# An antibody Fv against oxidoreductase subunit E

An arginine stands on a loop beside a helical patch of the target, offering both a positive charge and a long hydrocarbon stem. The target is NAD(P)H-dependent oxidoreductase subunit E from Oscillospiraceae, possibly just one domain of it. All structures and outcomes here come from prediction, and real binding may differ.

Target sequence: MKRLDVNVCVCTQCVMNGALEIAESVKSLQKLKNQLRFDTSVRVNATEKLCDGTCKDASPLVVVDGEPIEKATSDAVMAKIISKIAKG

Starting Fv: VH: QVQLVESGPEMRKPGESLKISCKTSGYSFTSAGIAWVRQLPGKGLQWMGIIYPADSQTRYHPSVQGHVTMSTDSSLTTAYLQWSSLKASDTGIYYCARAKVFSPTISLIQSWGQGTLVTVSS VL: DIQLTQSPDSLAVSLGERATINCKSSQSLYHDLFKVHLLAWYQHKSGQPPKLLFFWGKDRFSGVSDRFSGSGSGTDFTLTIDNLQAEDVALYYCQHLVGLPHNFGQGTKLEIK

Co-folded model of the target and the binder:
């Protein structure tokens, strides 16, 4: 089974700008396994290693399968995941 | 590299049976659906249906329901489209296609076979 | 059933110019969980199988020229070809993926003027 990693920055600024809500949104795909038929396993990782603690205008930062999304929203991250699965 | 290789051209008379094949390679056969799409003379593309090799579920377009049968053989990584009684109006090109699946009702065709010409005439 | 109507049925465009093909669906193609529109575009050249160009309305498939772009939302979608080349002569189809059957539009024939 293919694997797709979603790395969510959880530095203070990103958390204040909604990073945990983004992480939870992506985790909801894992809960819906029986209703969905992906050929790809989506894994969510919370990490402080995505920026040096100074996300500035990039917050919240999420990296979907190596592609960064700055000023991320749950909708943008979900759409990117589904696009990556389709291409993969 | 994903490949779908269809069986060669067929000529038949109305009322005859026919089974055409679509041999797949380069991917896990049960990880995707196989859609069938046809093009009748002077017409556009028509989605005929999809079969999911993982559980053998099939879904047919209402216009071909009861007229064609889709099946697979996982040991041969091959999909089949079959008529028990051909009509002249079945003349056309028949494509098999690998469809990446997202749910039981959402799939995206990404790779196509070369097409099989089926000619049905008296 | 969701119906797709393409316009125009055919068009002729001069080399180097822009071609625009529209697709209108009988209902919204937006998916609330996936956050994308369930619409794909295909190119069908004579003597070849169809080729996927765009999916989710605006996402370019691998190997598709950046002269092509997909846009639109809800029920109205557009495929645009900039700097038209001779190799772009083909039939173009939209397809919805909301529910079964996955109907195609009737097709748009693109020719060089």
């Amino acid at each position: 089974m293919k694997r797709l990693d979603v790395n969510v920055c959880v530095c203070t600024q990103c958390v204040m700008n909604g990073a945990l809500e983004i992480a939870e949104s992506v985790k909801s795909l894992q809960k819906l396994k029986n209703q969905l038929r992906f050929d790809t396993s989506v894994r969510v990782n919370a990490t402080e290693k995505l920026c040096d603690g100074t996300c500035k205008d990039a917050s919240p930062l999420v990296v979907v399968d190596g592609e960064p999304i700055e000023k991320a929203t749950s909708d943008a991250v979900m759409a990117k995941i589904i696009s990556k699965i389709a291409k993969g | 590299q994903v490949q779908l290789v269809e069986s060669g051209p067929e000529m038949r008379k109305p009322g005859e049976s026919l089974k055409i094949s679509c041999k797949t390679s380069g991917y896990s056969f049960t990880s995707a659906g196989i859609a069938w799409v046809r093009q009748l003379p002077g017409k556009g593309l028509q989605w005929m249906g999809i079969i999911y090799p993982a559980d053998s579920q099939t879904r047919y377009h209402p216009s071909v329901q009861g007229h064609v049968t889709m099946s697979t053989d996982s040991s041969l990584t091959t999909a089949y489209l079959q008529w028990s009684s051909l009509k002249a109006s079945d003349t056309g090109i028949y494509y098999c296609a690998r469809a990446k699946v997202f749910s039981p009702t959402i799939s995206l065709i990404q790779s196509w076979g070369q097409g099989t010409l089926v000619t049905v005439s008296s | 059933d969701i119906q797709l109507t393409q316009s125009p049925d055919s068009l002729a465009v001069s080399l180097g110019e822009r071609a625009t093909i529209n697709c209108k669906s009988s209902q919204s193609l937006y998916h609330d969980l996936f956050k994308v529109h369930l619409l794909a575009w295909y190119q069908h050249k004579s003597g070849q199988p169809p080729k996927l160009l765009f999916f989710w309305g605006k996402d370019r498939f691998s190997g598709v020229s950046d002269r092509f772009s997909g846009s639109g939302s809800g029920t109205d979608f557009t495929l645009t070809i900039d700097n038209l080349q001779a190799e772009d002569v083909a039939l173009y189809y939209c397809q919805h993926l909301v529910g079964l059957p996955h109907n195609f539009g009737q097709g748009t024939k693109l020719e060089i003027k």

HC and LC mark the antibody's heavy and light chains, each numbered sequentially. The arginine is target Arg37. HC loops surround it, while the LC lies mostly along the target helix from Asp75 to Lys87. Each variant is built on and compared with the template, the best design so far.

## CDR-L1 and CDR-H3

Changing HC valine 101 to alanine and LC lysine 35 to leucine is expected to hurt badly. In the template, HC Val101 rests against target Arg37, and LC Lys35 lies along target Met78 and forms a salt bridge with Asp75. The variant has no reliable placement, perhaps because alanine covers less and leucine cannot pair with an acid.

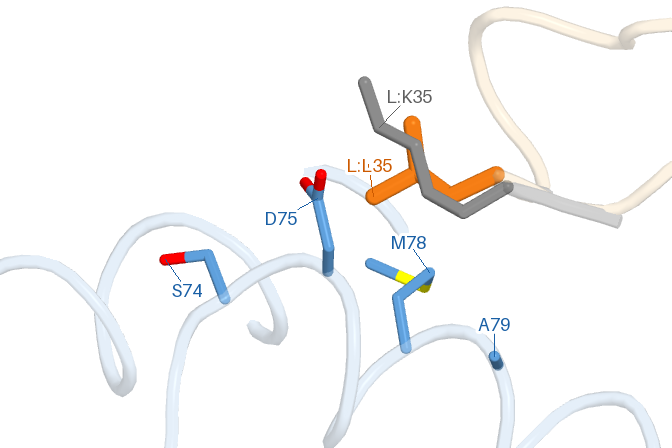
LC lysine 35 to leucine near target Asp75 and Met78, with the old side chain gray, the new one orange and the target blue. These views use one predicted model apiece and draw its polar contacts as dashes; the text counts only contacts that most of the models share.

LC leucine 33 to proline with LC phenylalanine 34 to histidine is also expected to hurt greatly. The original pair covers a hydrophobic patch of target Leu32, Leu36, Phe38 and Ile82. No convincing complex emerges; proline may bend the loop, and histidine is polar for such surroundings.

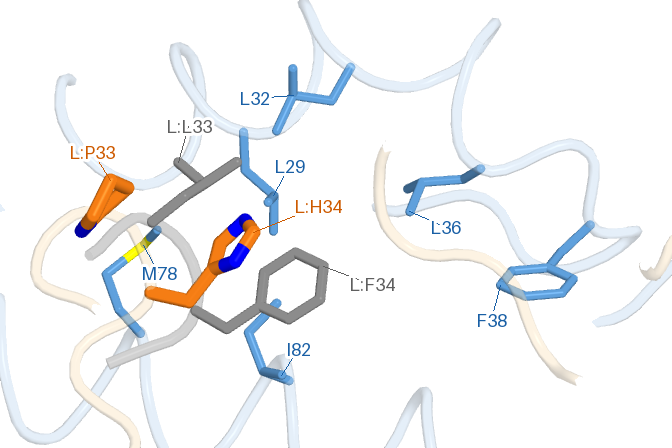
LC leucine 33 to proline and phenylalanine 34 to histidine, with target Leu32, Leu36, Phe38 and Ile82.

The next variant takes HC valine 101 to serine, HC leucine 108 to lysine and LC phenylalanine 34 to leucine, and is expected to hurt severely. Its placement is uncertain. HC Leu108 only grazes target Ala86, so reduced coverage of target Arg37 or the hydrophobic patch is an easier explanation, though an untested one.

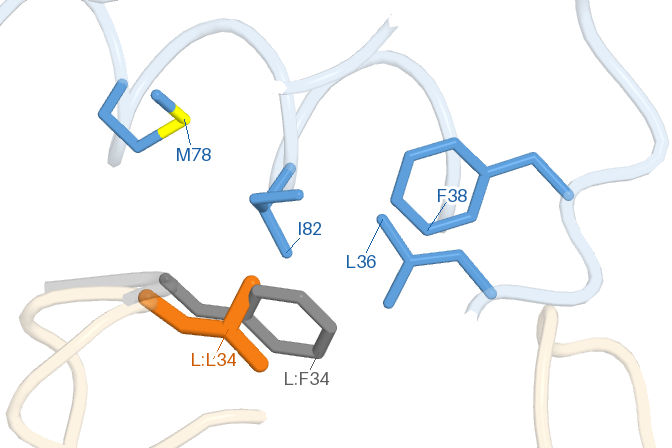
LC phenylalanine 34 to leucine, overlaid on the earlier pose, near target Leu36, Phe38 and Ile82.

## The helix end and the arginine loop

Together, HC serine 31 to threonine, HC proline 104 to glutamine and LC phenylalanine 55 to histidine are expected to hurt a great deal. HC Ser31 brushes target Asp39, HC Pro104 leans on target Arg37, and the framework residue LC Phe55 covers target Ser83, Ala86 and Lys87. The model cannot settle on a complex, possibly because histidine makes a poorer cover for the helix.

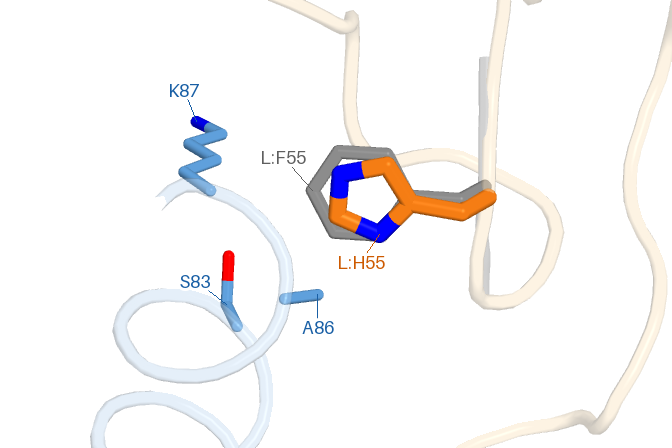
LC phenylalanine 55 to histidine beside target Ser83, Ala86 and Lys87.

LC tryptophan 56 to phenylalanine plus LC aspartate 59 to tyrosine is expected to hurt sharply. The tryptophan lies over target Ile82, Ser83 and Ala86 and hydrogen-bonds to the Ile82 backbone, while the aspartate bonds to Ser83. Phenylalanine lacks the ring NH and tyrosine is much bulkier, which may explain why no dependable pose remains.

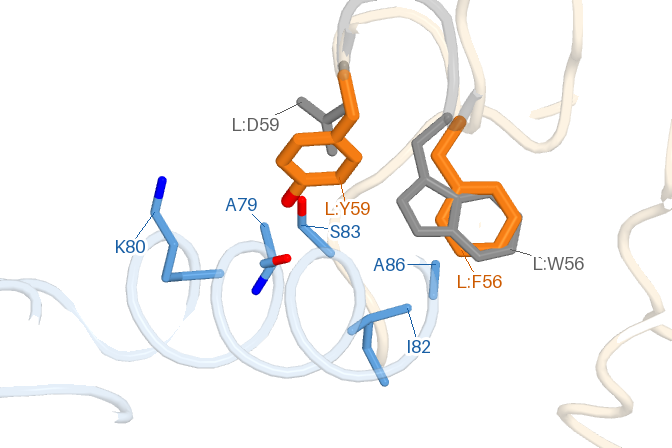
LC tryptophan 56 to phenylalanine and aspartate 59 to tyrosine, overlaid on the earlier pose, near target Ile82, Ser83 and Ala86.

HC proline 104 to glutamate, LC histidine 37 to asparagine and LC leucine 38 to valine are expected to hurt. Despite its charge, HC Glu104 only skims target Arg37. Neither LC position holds a steady contact before or after, yet LC Leu33, Phe55 and Arg60 lose contacts with target Leu36, Ser83 and Lys87, respectively. The LC loops may have shifted.

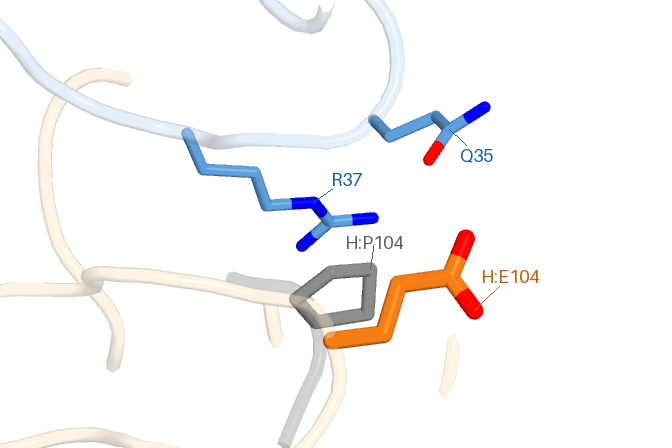
HC proline 104 to glutamate near target Gln35 and Arg37.

## The heavy-chain loops and their neighbors

A variant with HC phenylalanine 102 to glutamine, HC glutamine 110 to alanine and LC aspartate 59 to isoleucine is expected to hurt heavily. HC Phe102 nests among target Phe38, Ile82, Ile85 and Ala86, its backbone bonded to that of Arg37. Glutamine suits that hydrophobic hollow poorly, and the other mutations remove groups that bond to target Ala86 and Ser83. Any of these could account for the unresolved placement.

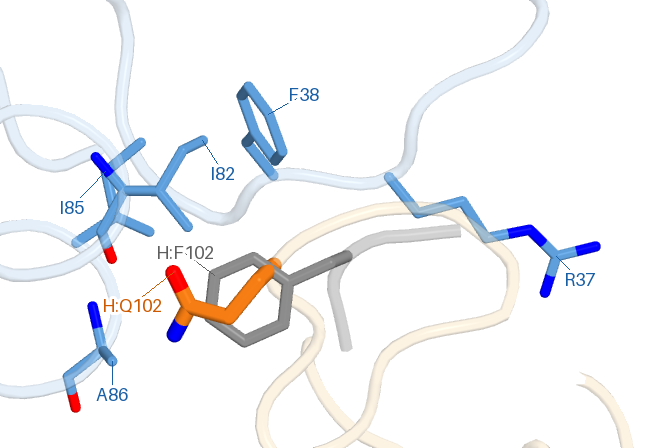
HC phenylalanine 102 to glutamine, overlaid on the earlier pose, among target Phe38, Ile82, Ile85 and Ala86.

Pairing HC aspartate 55 to tyrosine with HC lysine 100 to arginine is expected to hurt considerably. HC Tyr55 touches target Arg37 but gives up the salt bridge. HC Arg100 keeps the bridge to target Asp39 and gains a hydrogen bond to Thr40, but loses the bond to Gly88 and the packing with Ile85 and Ala86. HC Phe102 also leaves target Ile82, and LC Phe55 leaves Ser83, suggesting a looser fit.

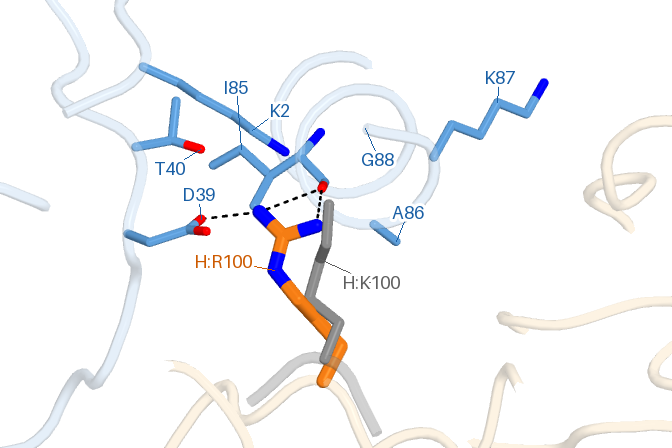
HC lysine 100 to arginine near target Asp39, Thr40, Ile85 and Gly88.

HC phenylalanine 102 to glutamate, HC leucine 108 to tryptophan and LC valine 36 to isoleucine are expected to hurt markedly. No trustworthy complex results. Burying a charge in the hydrophobic hollow is a likely cost, though the larger side chains might also crowd target Ala86 and Ala79.

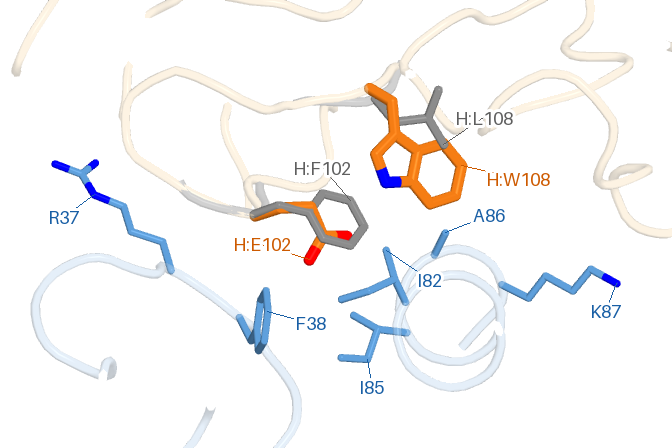
HC phenylalanine 102 to glutamate and leucine 108 to tryptophan, overlaid on the earlier pose, near target Phe38, Ile82 and Ala86.

Mutating HC phenylalanine 102 to tryptophan, HC proline 104 to aspartate and HC glutamine 110 to methionine is expected to hurt badly. Tryptophan may overfill the hollow, and methionine cannot replace glutamine's hydrogen bond to the target Ala86 backbone. With the pose in doubt, the aspartate's effect on target Arg37 cannot be read.

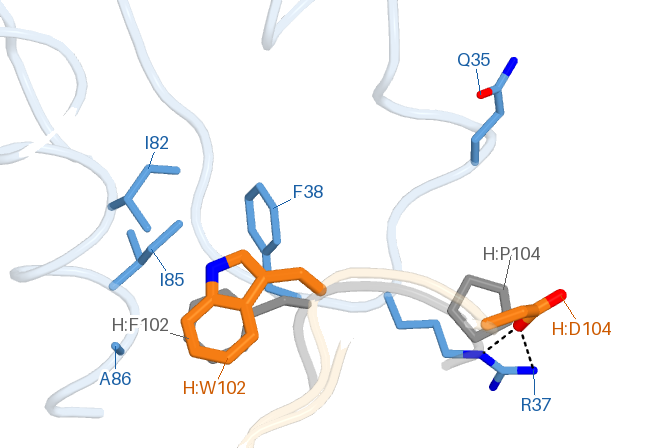
HC phenylalanine 102 to tryptophan and proline 104 to aspartate, with target Arg37, Phe38 and Ile82.

HC proline 104 to glycine with LC aspartate 59 to tyrosine is expected to hurt greatly. Glycine offers target Arg37 no side chain, and tyrosine again displaces the short partner of target Ser83. Both variants with LC Tyr59 lack a clear placement, although neither tests it alone.

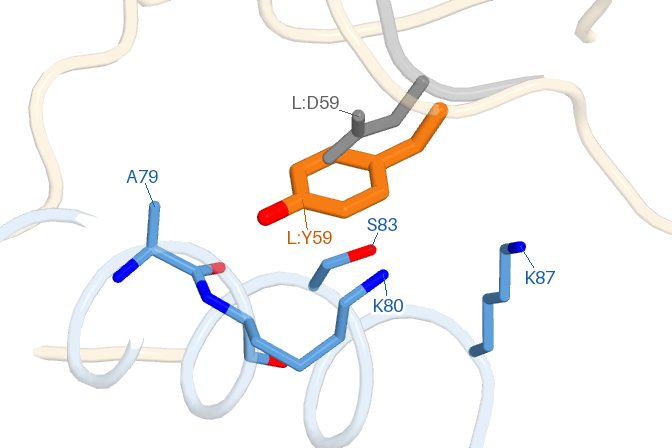
LC aspartate 59 to tyrosine, overlaid on the earlier pose, near target Ser83 and Lys87.

## Around Arg37 and along CDR-L2

HC valine 101 to proline and HC serine 103 to methionine are expected to help, and both enter the template. HC Pro101 stays against target Arg37, while HC Met103 lightly meets target Gln35, Arg37 and now Leu36. The salt bridges from HC Asp55 to target Arg37 and HC Lys100 to target Asp39 disappear, as does the lysine's packing with Ala86. Contacts therefore do not explain the gain; proline may steady the loop.

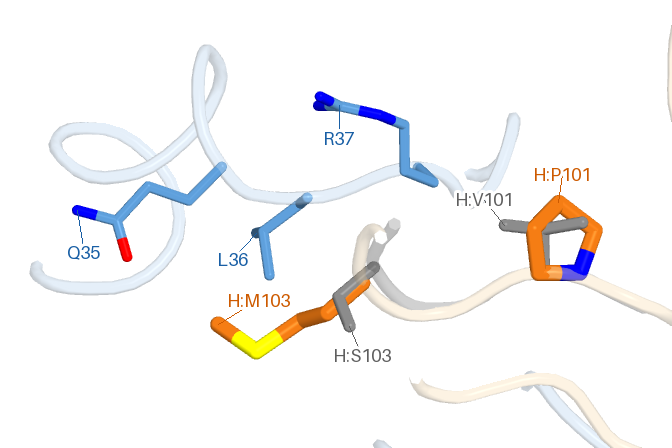
HC valine 101 to proline and serine 103 to methionine beside target Gln35, Leu36 and Arg37.

Adding HC tyrosine 52 to phenylalanine, HC proline 104 to aspartate and LC glycine 99 to serine is expected to help as well, and all carry forward. HC Asp104 turns simple packing into a salt bridge with target Arg37. The other positions have no steady contact before or after, so the bridge is the likeliest contributor. The earlier setback with this aspartate probably reflects its companion mutations or the older loop.

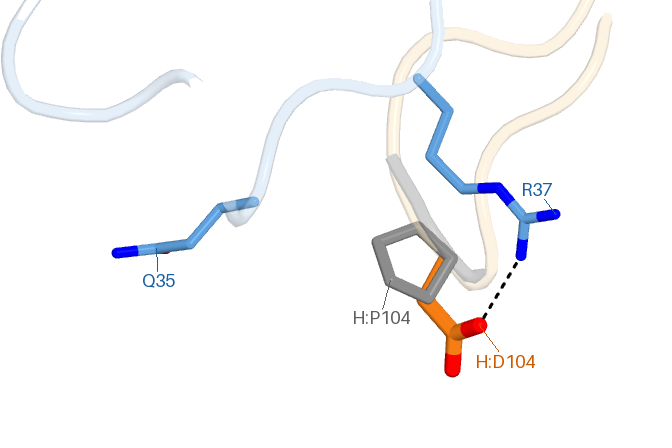
HC proline 104 to aspartate near target Gln35 and Arg37.

HC proline 101 to phenylalanine combined with LC aspartate 59 to glutamate is expected to hurt. The phenylalanine still meets target Arg37, but LC Glu59 touches target Ser83 without a hydrogen bond, and LC Trp56 loses its bond to the target Ile82 backbone. The longer acid may upset the fit along the helix, or the HC loop may miss its proline.

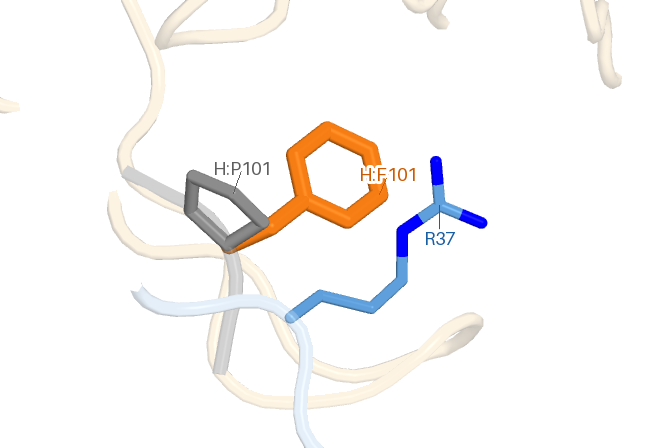
HC proline 101 to phenylalanine beside target Arg37.

HC alanine 32 to tyrosine, HC glutamine 57 to leucine and LC phenylalanine 61 to tryptophan are expected to help, and this variant becomes the template. LC Trp61 lies against target Lys87, where phenylalanine only brushed Ala86. HC Tyr32 newly grazes target Gly88, and position 57 stays at the fringe of Arg37. HC Phe52 and Met103 settle onto target Arg37 and Leu36, respectively. The added packing seems to outweigh HC Lys100's lost bonds to the target Ile85 and Gly88 backbones.

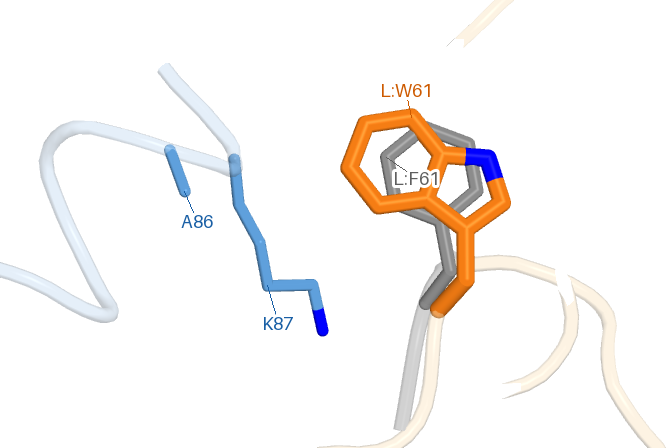
LC phenylalanine 61 to tryptophan near target Ala86 and Lys87.

Taking HC lysine 100 to tyrosine, HC proline 101 to arginine and LC valine 36 to tyrosine is expected to hurt severely. The template residues sit against target Ile85, Arg37 and Ala79, respectively, and the variant finds no secure position. Like charges may repel at target Arg37, and either tyrosine could be too bulky.

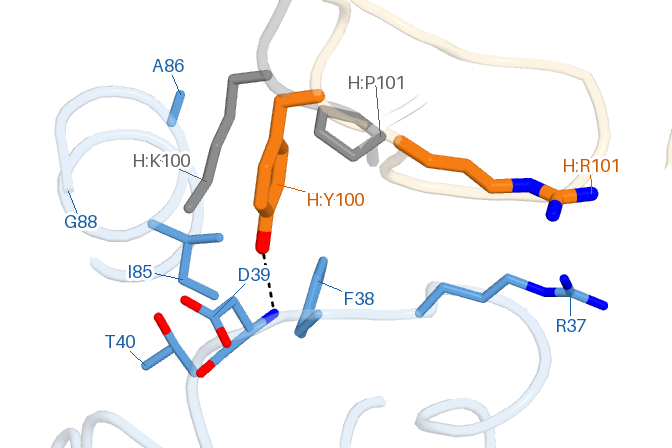
HC lysine 100 to tyrosine and proline 101 to arginine, with target Arg37, Asp39 and Ile85.

HC proline 101 to valine, LC tyrosine 30 to phenylalanine and LC glycine 57 to alanine are expected to hurt. The restored valine still contacts target Arg37, LC position 30 loses a faint touch with target Asp75, and LC position 57 has no steady contact either way. Such small contact changes explain little, so loop shape may matter.

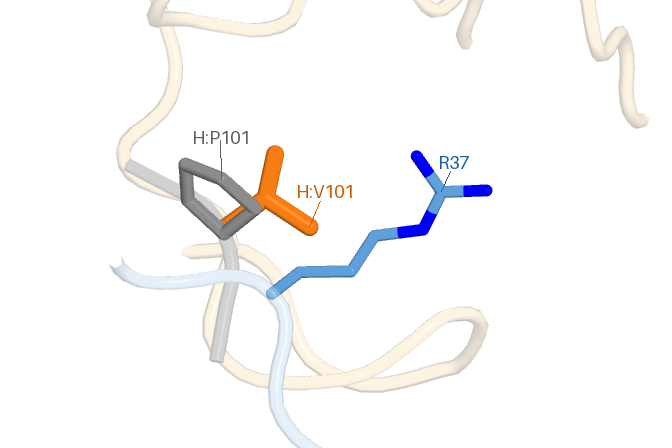
HC proline 101 to valine beside target Arg37.

## The whole interface

The best design carries HC Tyr32, Phe52, Leu57, Pro101, Met103 and Asp104 with LC Trp61 and Ser99. It is predicted to be far better than the start, with a confidently modelled interface in which HC Asp55 again bridges to target Arg37.

Final Fv: VH: QVQLVESGPEMRKPGESLKISCKTSGYSFTSYGIAWVRQLPGKGLQWMGIIFPADSLTRYHPSVQGHVTMSTDSSLTTAYLQWSSLKASDTGIYYCARAKPFMDTISLIQSWGQGTLVTVSS VL: DIQLTQSPDSLAVSLGERATINCKSSQSLYHDLFKVHLLAWYQHKSGQPPKLLFFWGKDRWSGVSDRFSGSGSGTDFTLTIDNLQAEDVALYYCQHLVSLPHNFGQGTKLEIK

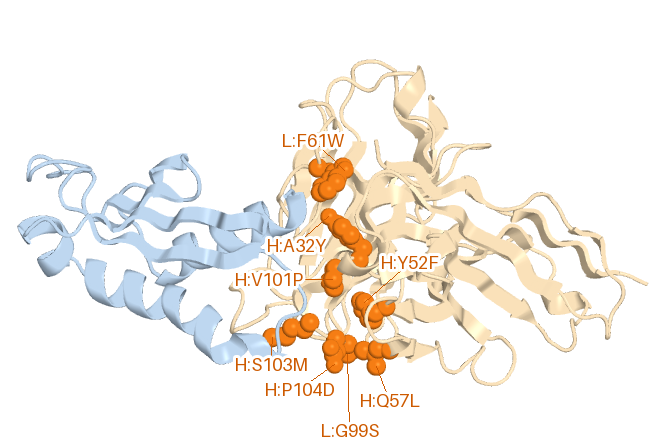
The final complex, with the target pale blue, the binder pale orange and side chains that differ from the start as orange spheres.

Because mutations always come in groups, preferences at single positions are inferences. Around target Arg37, the predictions favor short acids at HC 55 and 104, with HC Phe52 and Pro101 against the arginine and HC Met103 reaching target Gln35 and Leu36. The neighboring hydrophobic surface favors phenylalanine at HC 102 and LC 34, flanked by LC Leu33.

Along the target helix, the predictions favor LC Lys35 opposite Asp75, the compact LC Val36 at Ala79, and aromatic cover from LC Phe55, Trp56 and Trp61. LC Trp56, LC Asp59 and HC Gln110 supply hydrogen bonds to target Ile82, Ser83 and Ala86. The changes to avoid, on these predictions, are polar or oversized residues in the hydrophobic hollow, a positive charge facing target Arg37, and longer or bulkier replacements for LC Asp59.